The target is a PEGA domain-containing protein from Burkholderiales.

Target sequence: MSKLIVQRHKAIWQDAARDYVILVDGKELGRVGNGSEIEIQIKPGTHTVQLKIDWCRSPKITITVATEQAITLDCGPNSTPLLALIYIIFLRKNYLWLRAN

Starting minibinder sequence: SEIEELKEDNKDLKDAIYENRKKIMEFIKEIEAGNKLNSEKRMVFIWYKLKFFVHVAIYFIIYKKLQ

In silico complex, binder last:
């Protein structure tokens, strides 16, 4: 088995009381809170990872993990609170950022 | 299909409306318990109310498209 580690950067108050849903290959495998991290067991191979909150998303990223390998992703909000409503309405698929370490 | 994508969006919007309402209700219960909200919590309270109404508006726009 391989490991996916998702680290969520602390935000002062934008969605701070909400968890991000972690989608791996379209399925919810975990949730991560503000300023926290989660470790998820995944099969070796290629996976698509995306974050979800409300109807908003991060971009999808593709990762490839070897047997017994761990990969770490970082995430957070893509906007200031002032611009967040614009993202929710018009740019929902880029509301969150997600990148490999 | 486009129709199936809109149905999934509407499900996500309904869940979002519920979750944002739940956070709003948590603030209301804190006030009813006699606690004062500091300025940071008041901004967060206003923020959840704004998100709630924005998601409701988007939900009805998509709902009309599905008719």
């Amino acid at each position: 088995m391989s490991k996916l580690i998702v680290q969520r950067h602390k935000a002062i108050w934008q969605d701070a009381a909400r968890d991000y849903v972690i989608l791996v290959d379209g399925k919810e495998l975990g949730r991560v809170g503000n300023g926290s991290e989660i470790e998820i067991q995944i099969k070796p191979g290629t996976h698509t990872v995306q974050l979800k909150i409300d109807w908003c998303r991060s971009p999808k990223i593709t990762i490839t993990v070897a047997t017994e390998q761990a990969i770490t992703l970082d995430c957070g909000p893509n906007s200031t609170p002032l611009l967040a409503l614009i993202y929710i309405i018009f740019l929902r698929k880029n509301y969150l950022w997600l990148r490999a370490n | 299909s486009e129709i199936e994508e809109l149905k999934e969006d509407n499900k996500d919007l309904k869940d979002a409306i519920y979750e944002n309402r739940k956070k709003i209700m948590e603030f209301i219960k804190e006030i009813e318990a006699g606690n004062k909200l500091n300025s940071e919590k008041r901004m967060v309270f206003i923020w959840y109310k704004l998100k709630f109404f924005v998601h409701v508006a988007i939900y009805f726009i998509i709902y009309k498209k599905l008719q």

All structures and outcomes here are computed predictions, with no experimental confirmation.

## Variant 1: position 58

Changing I to H at position 58 loosens the binder's predicted hold on the target. In the starting design, I58 lies in the binder's second helix and rests against target W55 and I89. The variant cannot be placed reliably on the target, so its new contacts are unknown. A polar histidine ring is probably a poor match for these two hydrophobic neighbours. The starting sequence remains the working design.

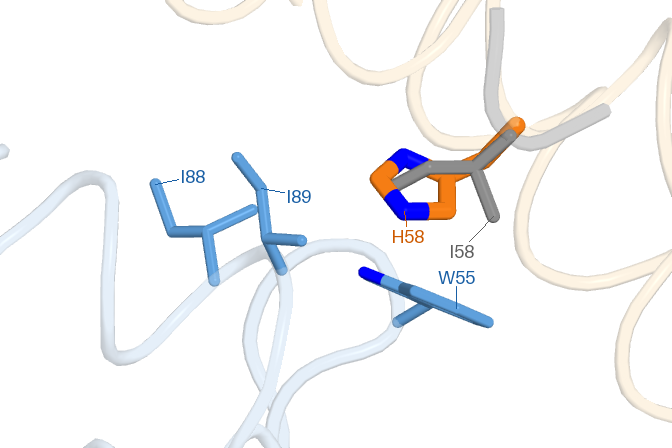
I to H at binder position 58 beside target W55, I88 and I89, with the old side chain gray, the new one orange and target residues blue. Only one of the repeated predictions is pictured each time, with dashes for its possible hydrogen bonds; some don't hold up in repeat predictions, and the text doesn't count them.

## Variant 2: positions 13, 16, 19 and 23

Substituting L to Y at position 13, A to Q at 16, E to D at 19 and K to R at 23 leaves a much weaker predicted binder. All four lie along the first helix. Binder L13 touches target W55, binder A16 touches target D54, and binder E19 and K23 meet target R18, with K23 also hydrogen bonding to the backbone of target A17. No dependable complex emerges. The larger side chains at 13 and 16 may crowd the target, but no single substitution can be blamed yet.

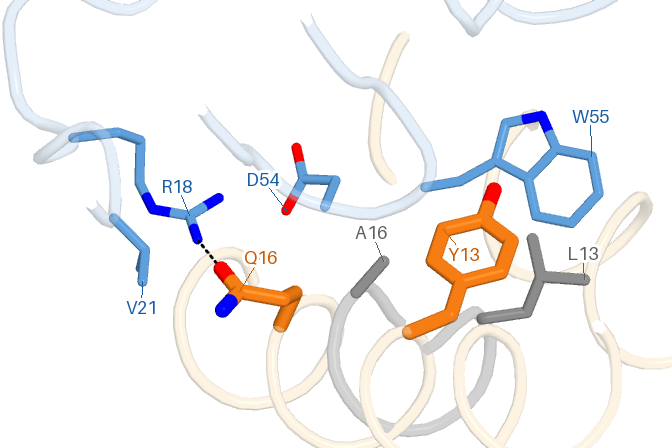
A to Q at binder position 16 and L to Y at 13, with target R18, V21, D54 and W55.

## Variant 3: positions 51 and 58

The outcome of K to E at position 51 with I to V at 58 is a predicted loss of binding. Binder K51, in the second helix, forms salt bridges with target D15 and D54 and lies against target I88. Glutamate would put a negative charge between those two acids, while valine offers less surface to target W55 and I89. Either could account for the loss, and the variant's position on the target is too uncertain to tell.

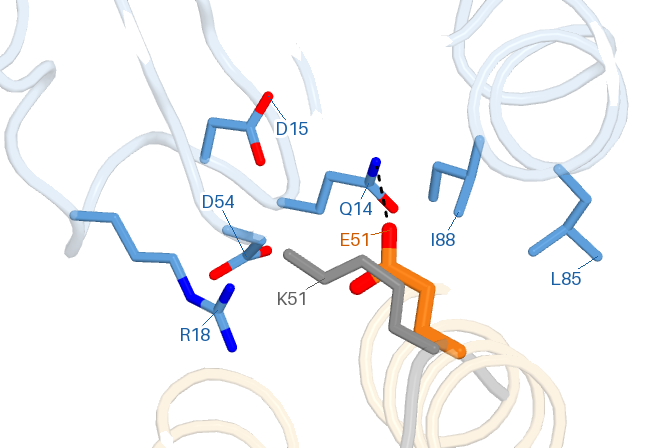
K to E at binder position 51, with target Q14, D15, R18, D54, L85 and I88.

## Variant 4: positions 16, 43, 47 and 55

When A to R at position 16, M to F at 43, W to Q at 47 and H to R at 55 are introduced, the predicted complex is far weaker. In the working design, W47 covers target W13 and A84, H55 contacts target D54 and I88, and M43 only grazes target W13. The variant finds no convincing binding position. Arginine might seem suited to target D54, but two long side chains may not fit there, and glutamine at 47 gives up an aromatic surface.

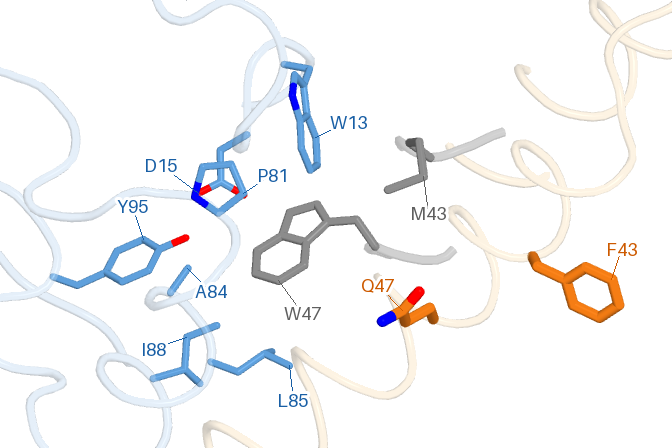
W to Q at binder position 47 and M to F at 43, overlaid on the earlier design's pose, with target W13, D15, P81, A84, L85, I88 and Y95.

## Variant 5: positions 9, 23, 47 and 48

Substituting D to S at position 9, K to E at 23, W to L at 47 and Y to E at 48 renders the binder about equally potent in the prediction. Serine at 9 gives up the salt bridge to target R92 and the contact with target W55. Binder E23 and L47 make no lasting contact, while E48 meets target R18 as the tyrosine did.

The binder also shifts. Its E8 pairs with target K93, and its D12 exchanges target K52 for R92, while its E19 and V44 lose their contacts. The new salt bridges may offset the losses. The variant is not carried forward.

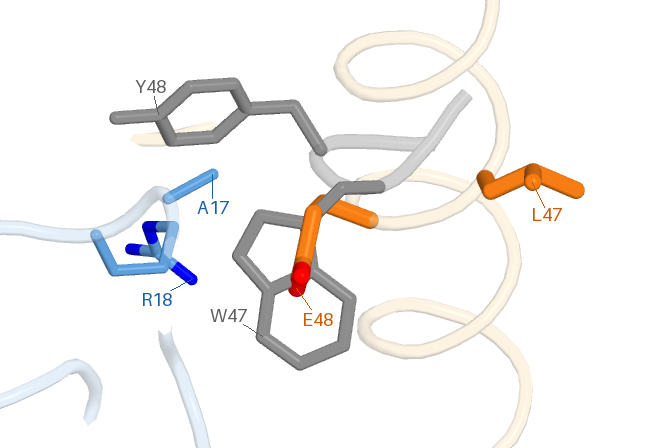
W to L at binder position 47 and Y to E at 48, with the old binder overlaid on the new pose near target A17 and R18.

## Variant 6: position 43

With M to E at position 43, the variant is predicted to come out level with the working design. Both side chains only brush target W13, and the contact between binder E19 and target R18 lapses. This second-helix site seems peripheral enough to accept a charge, but the methionine stays.

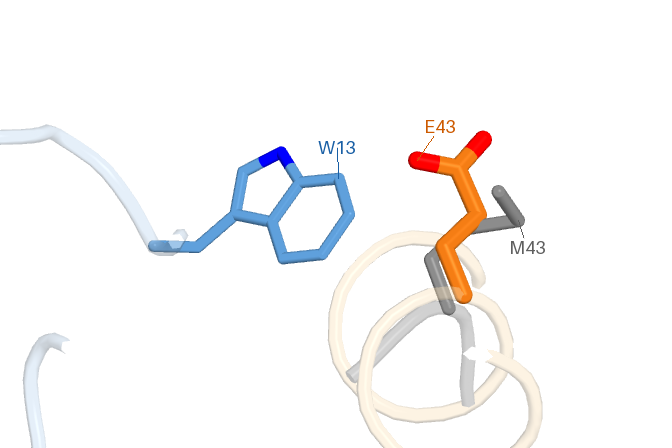
M to E at binder position 43, beside target W13.

## Variant 7: positions 16, 47, 55 and 65

Changing A to S at position 16, W to Q at 47, H to Q at 55 and K to L at 65 greatly loosens the predicted hold. Binder K65 has no regular target partner, so the other three sites, which meet target W13, D54, A84 and I88 between them, are likelier causes. No reliable arrangement is obtained. Variant 4 alters the same three sites, yet variant 5 tolerates leucine at 47, so losing the tryptophan is not always costly.

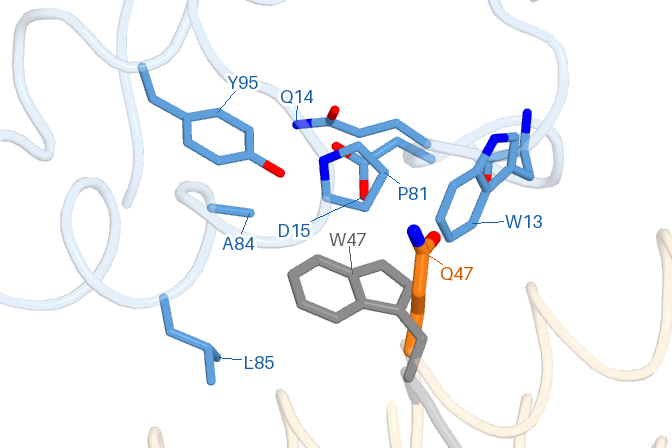
W to Q at binder position 47, with target W13, Q14, D15, P81, A84, L85 and Y95.

## Variant 8: position 26

E to D at position 26 leaves a predicted binder about as good as before. Neither acid engages the target consistently from this part of the first helix, which presumably explains why shortening the side chain matters little. The working design is unchanged.

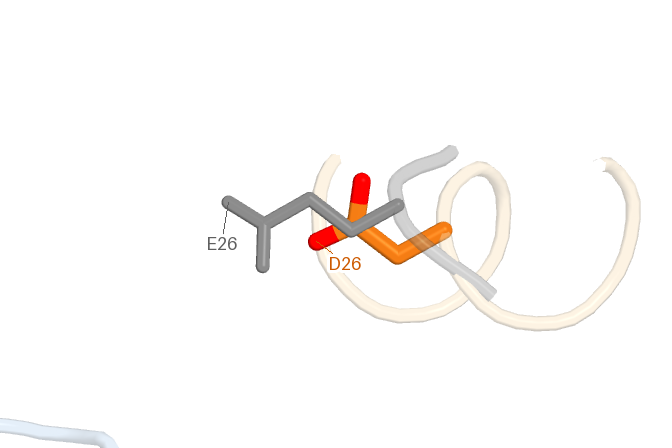
E to D at binder position 26, with no target residue close enough to be drawn.

## Variant 9: positions 23 and 48

The outcome of K to R at position 23 with Y to W at 48 is no real change in predicted binding. Arginine only skims target A17 and R18, without the lysine's backbone hydrogen bond, and tryptophan loses the tyrosine's contact with target R18. Binder K51 also parts from target D54 and I88. The contacts do not explain why these losses cost so little. Neither substitution is kept.

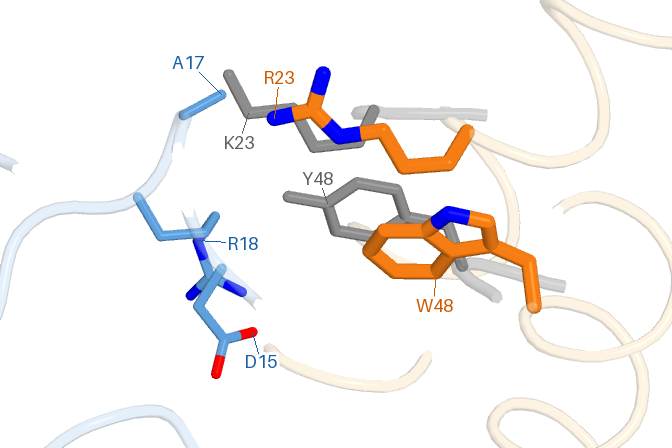
K to R at binder position 23 and Y to W at 48, with target D15, A17 and R18.

## Variant 10: position 5

When E to Q at position 5 is introduced, the predicted complex is essentially no different in strength. The glutamate, near the start of the first helix, has no stable partner, and glutamine makes only glancing contact with target R92. The charge here appears dispensable, and the variant is set aside.

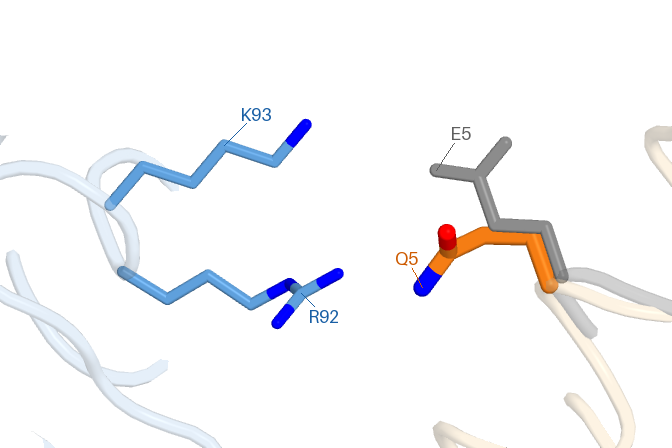
E to Q at binder position 5, near target R92 and K93.

## Variant 11: position 20

N to D at position 20 renders the binder more potent in the prediction. The asparagine, in the first helix, lightly touches target R18 and D54. Aspartate sits near the like charge of target D54, and binder H55 loses contact with target I88, so the contacts do not account for the gain. Attraction to target R18 is conceivable, though no salt bridge appears. This variant becomes the working design.

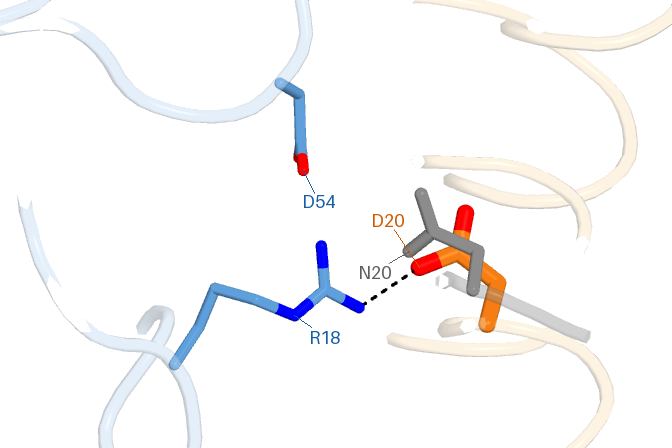
N to D at binder position 20, with target R18 and D54.

## Variant 12: position 13

With L to Y at position 13, the variant is expected to fall far behind the working design. Leucine lies against target W55, whereas the tyrosine variant yields no trustworthy complex. A larger ring with a polar hydroxyl probably cannot fit the same space. Isolated here, this substitution could be enough to explain the loss in variant 2.

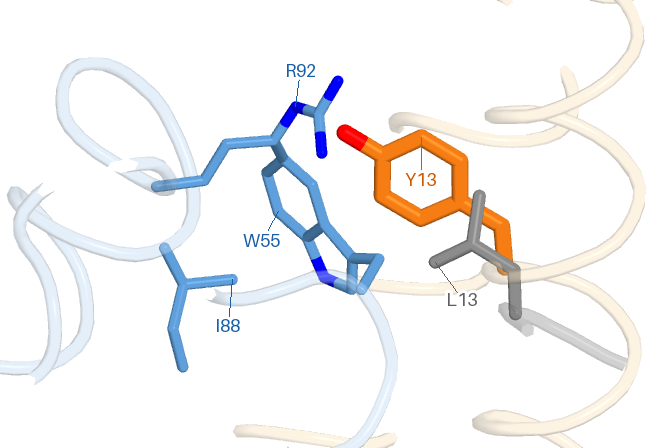
L to Y at binder position 13, with target W55, I88 and R92.

## Variant 13: positions 19 and 44

Changing E to M at position 19 and V to E at 44 tightens the predicted hold. Methionine retains the contact with target R18, perhaps by lying along the hydrocarbon part of the arginine. In the second helix, valine's contact with target W13 gives way to light glutamate contacts with target W13, A16 and A17. These modest changes do not show which substitution helps. Both enter the working design.

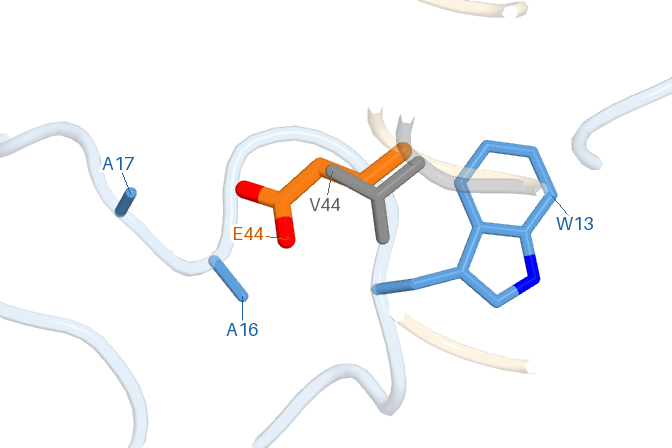
V to E at binder position 44, with target W13, A16 and A17.

## Variant 14: positions 12 and 48

Substituting D to S at position 12 and Y to K at 48 leaves a far weaker predicted binder. Binder D12 bridges to target K52 and R57 and touches target W55, while binder Y48 now only brushes target D15, A17 and R18. The variant's placement is unreliable. Serine cannot form the two salt bridges, and lysine would bring positive charge near target R18, so both may contribute.

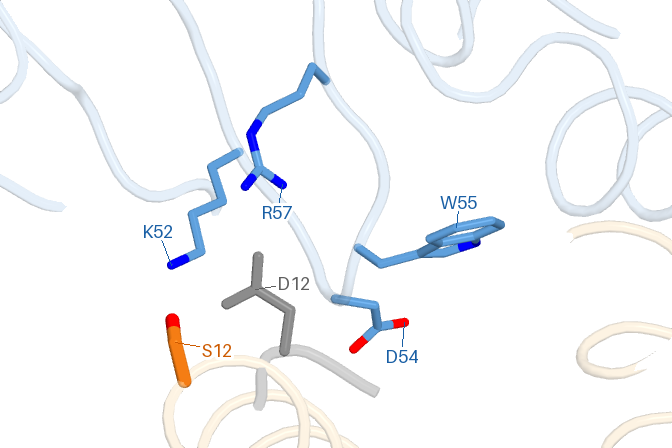
D to S at binder position 12, overlaid on the earlier design's pose, with target K52, D54, W55 and R57.

## Variant 15: positions 23, 40, 50 and 62

The outcome of K to L at position 23, E to A at 40, L to A at 50 and I to V at 62 is a predicted gain in binding. Leucine at 23 settles against target A17 and R18, where lysine had come to make only slight contact with A17. Binder A50 still meets target L85, but A40 has just a faint contact with target I12 and W13, in place of firmer contact with I12, and V62 no longer reaches target W55.

Elsewhere, binder E44 gains a hydrogen bond to the backbone of target A17. Binder Y48 gains one to the backbone of target A16 and rests on target D15. Closer seating on this loop may explain the gain, although no substitution is isolated. All four are carried forward.

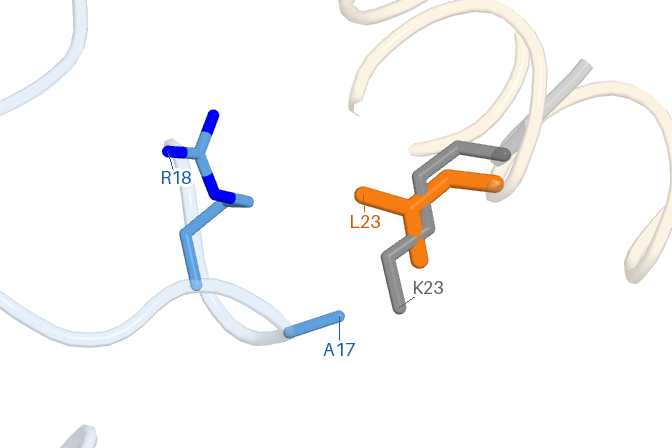
K to L at binder position 23, with target A17 and R18.

## Variant 16: positions 12 and 16

When D to G at position 12 and A to D at 16 are introduced, the predicted complex is much weaker. Glycine loses the salt bridges to target K52 and R57 and may destabilise the first helix. The new aspartate hydrogen bonds to the backbone of target W55 but presses against the like charge of target D54. Binder D9 picks up target R57 and binder V62 reaches target W55, while binder A50 leaves target L85. The new contacts apparently cannot compensate.

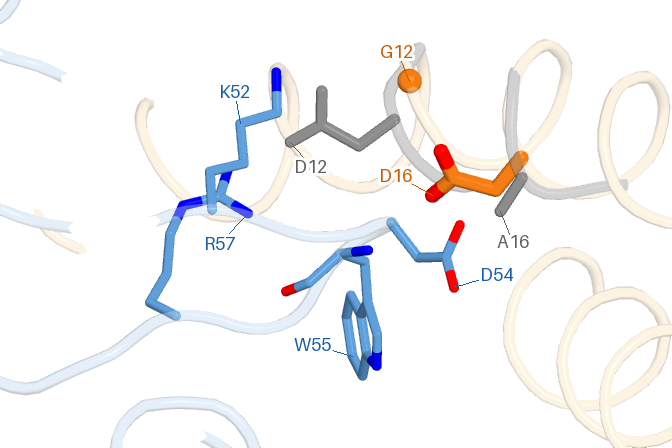
A to D at binder position 16 and D to G at 12, with target K52, D54, W55 and R57.

## Variant 17: positions 16 and 51

Substituting A to L at position 16 and K to R at 51 renders the binder far less potent in the prediction, and no credible complex is modelled. Both original residues contact target D54. Arginine preserves the positive charge, but its broader tip may fit poorly among target D15, D54 and the like-charged R18. Leucine may crowd a space that suits alanine. The two effects cannot be separated.

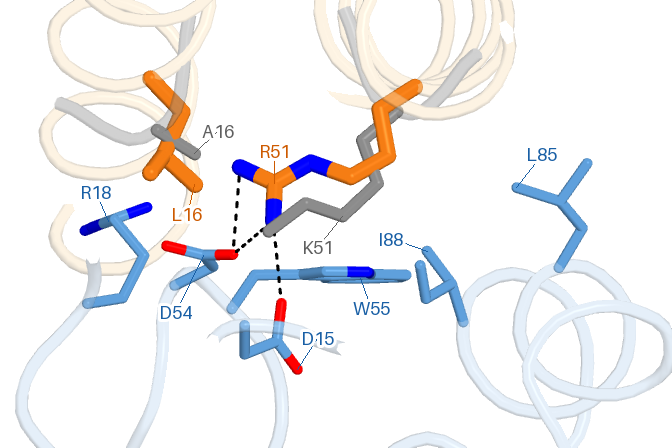
K to R at binder position 51 and A to L at 16, with target D15, R18, D54, W55, L85 and I88.

## The final design and what the target favors

The best design is variant 15, which also carries the substitutions of variants 11 and 13. It is predicted to bind far better than the starting design, and its interface is modelled with confidence.

Final sequence: SEIEELKEDNKDLKDAIYMDRKLIMEFIKEIEAGNKLNSAKRMEFIWYKAKFFVHVAIYFIVYKKLQ

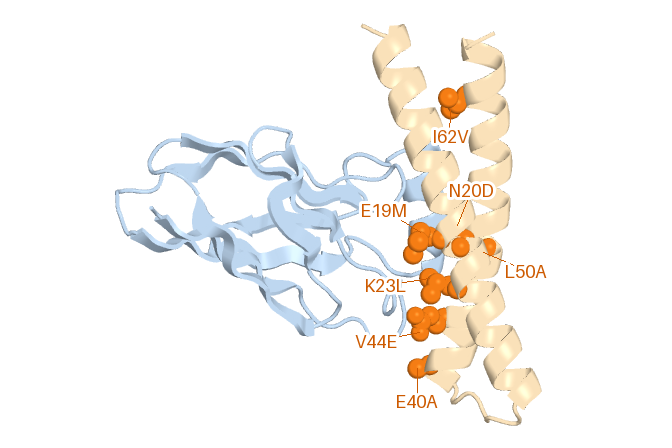
The whole final complex, with the target pale blue, the binder pale orange and side chains that differ from the start as orange spheres.

The predictions favor aliphatic side chains against target W55 and I89: binder L13 meets the first, V54 the second and I58 both. Tyrosine at 13 and histidine at 58 each weaken predicted binding on their own. Binder position 16 appears to need alanine beside target D54. Every replacement there is larger and belongs to a much weaker predicted binder, though always alongside other substitutions.

They also favor complementary charges. Binder D12 pairs with target K52 and R57, and binder K51 with target D15 and D54. Replacing either, or binder H55 beside target D54, accompanies a predicted loss each time, again only in combinations. Binder E8 and D9 add salt bridges to target R57 and R92. Aspartate is preferred to asparagine at binder position 20, for reasons the contacts leave open.

Along the target loop from W13 to R18, the favored design combines nonpolar M19 and L23 with backbone hydrogen bonds from its E44 and Y48. Its W47 hydrogen bonds to target D15 and spans from the loop to target A84, L85 and I88, while a small A50 suffices against target L85. Glutamine at 47 and lysine at 48 occur only in much weaker predicted binders and are best avoided, although both positions accept other residues. Binder positions 5, 26 and 43 tolerate the substitutions tried with little predicted effect.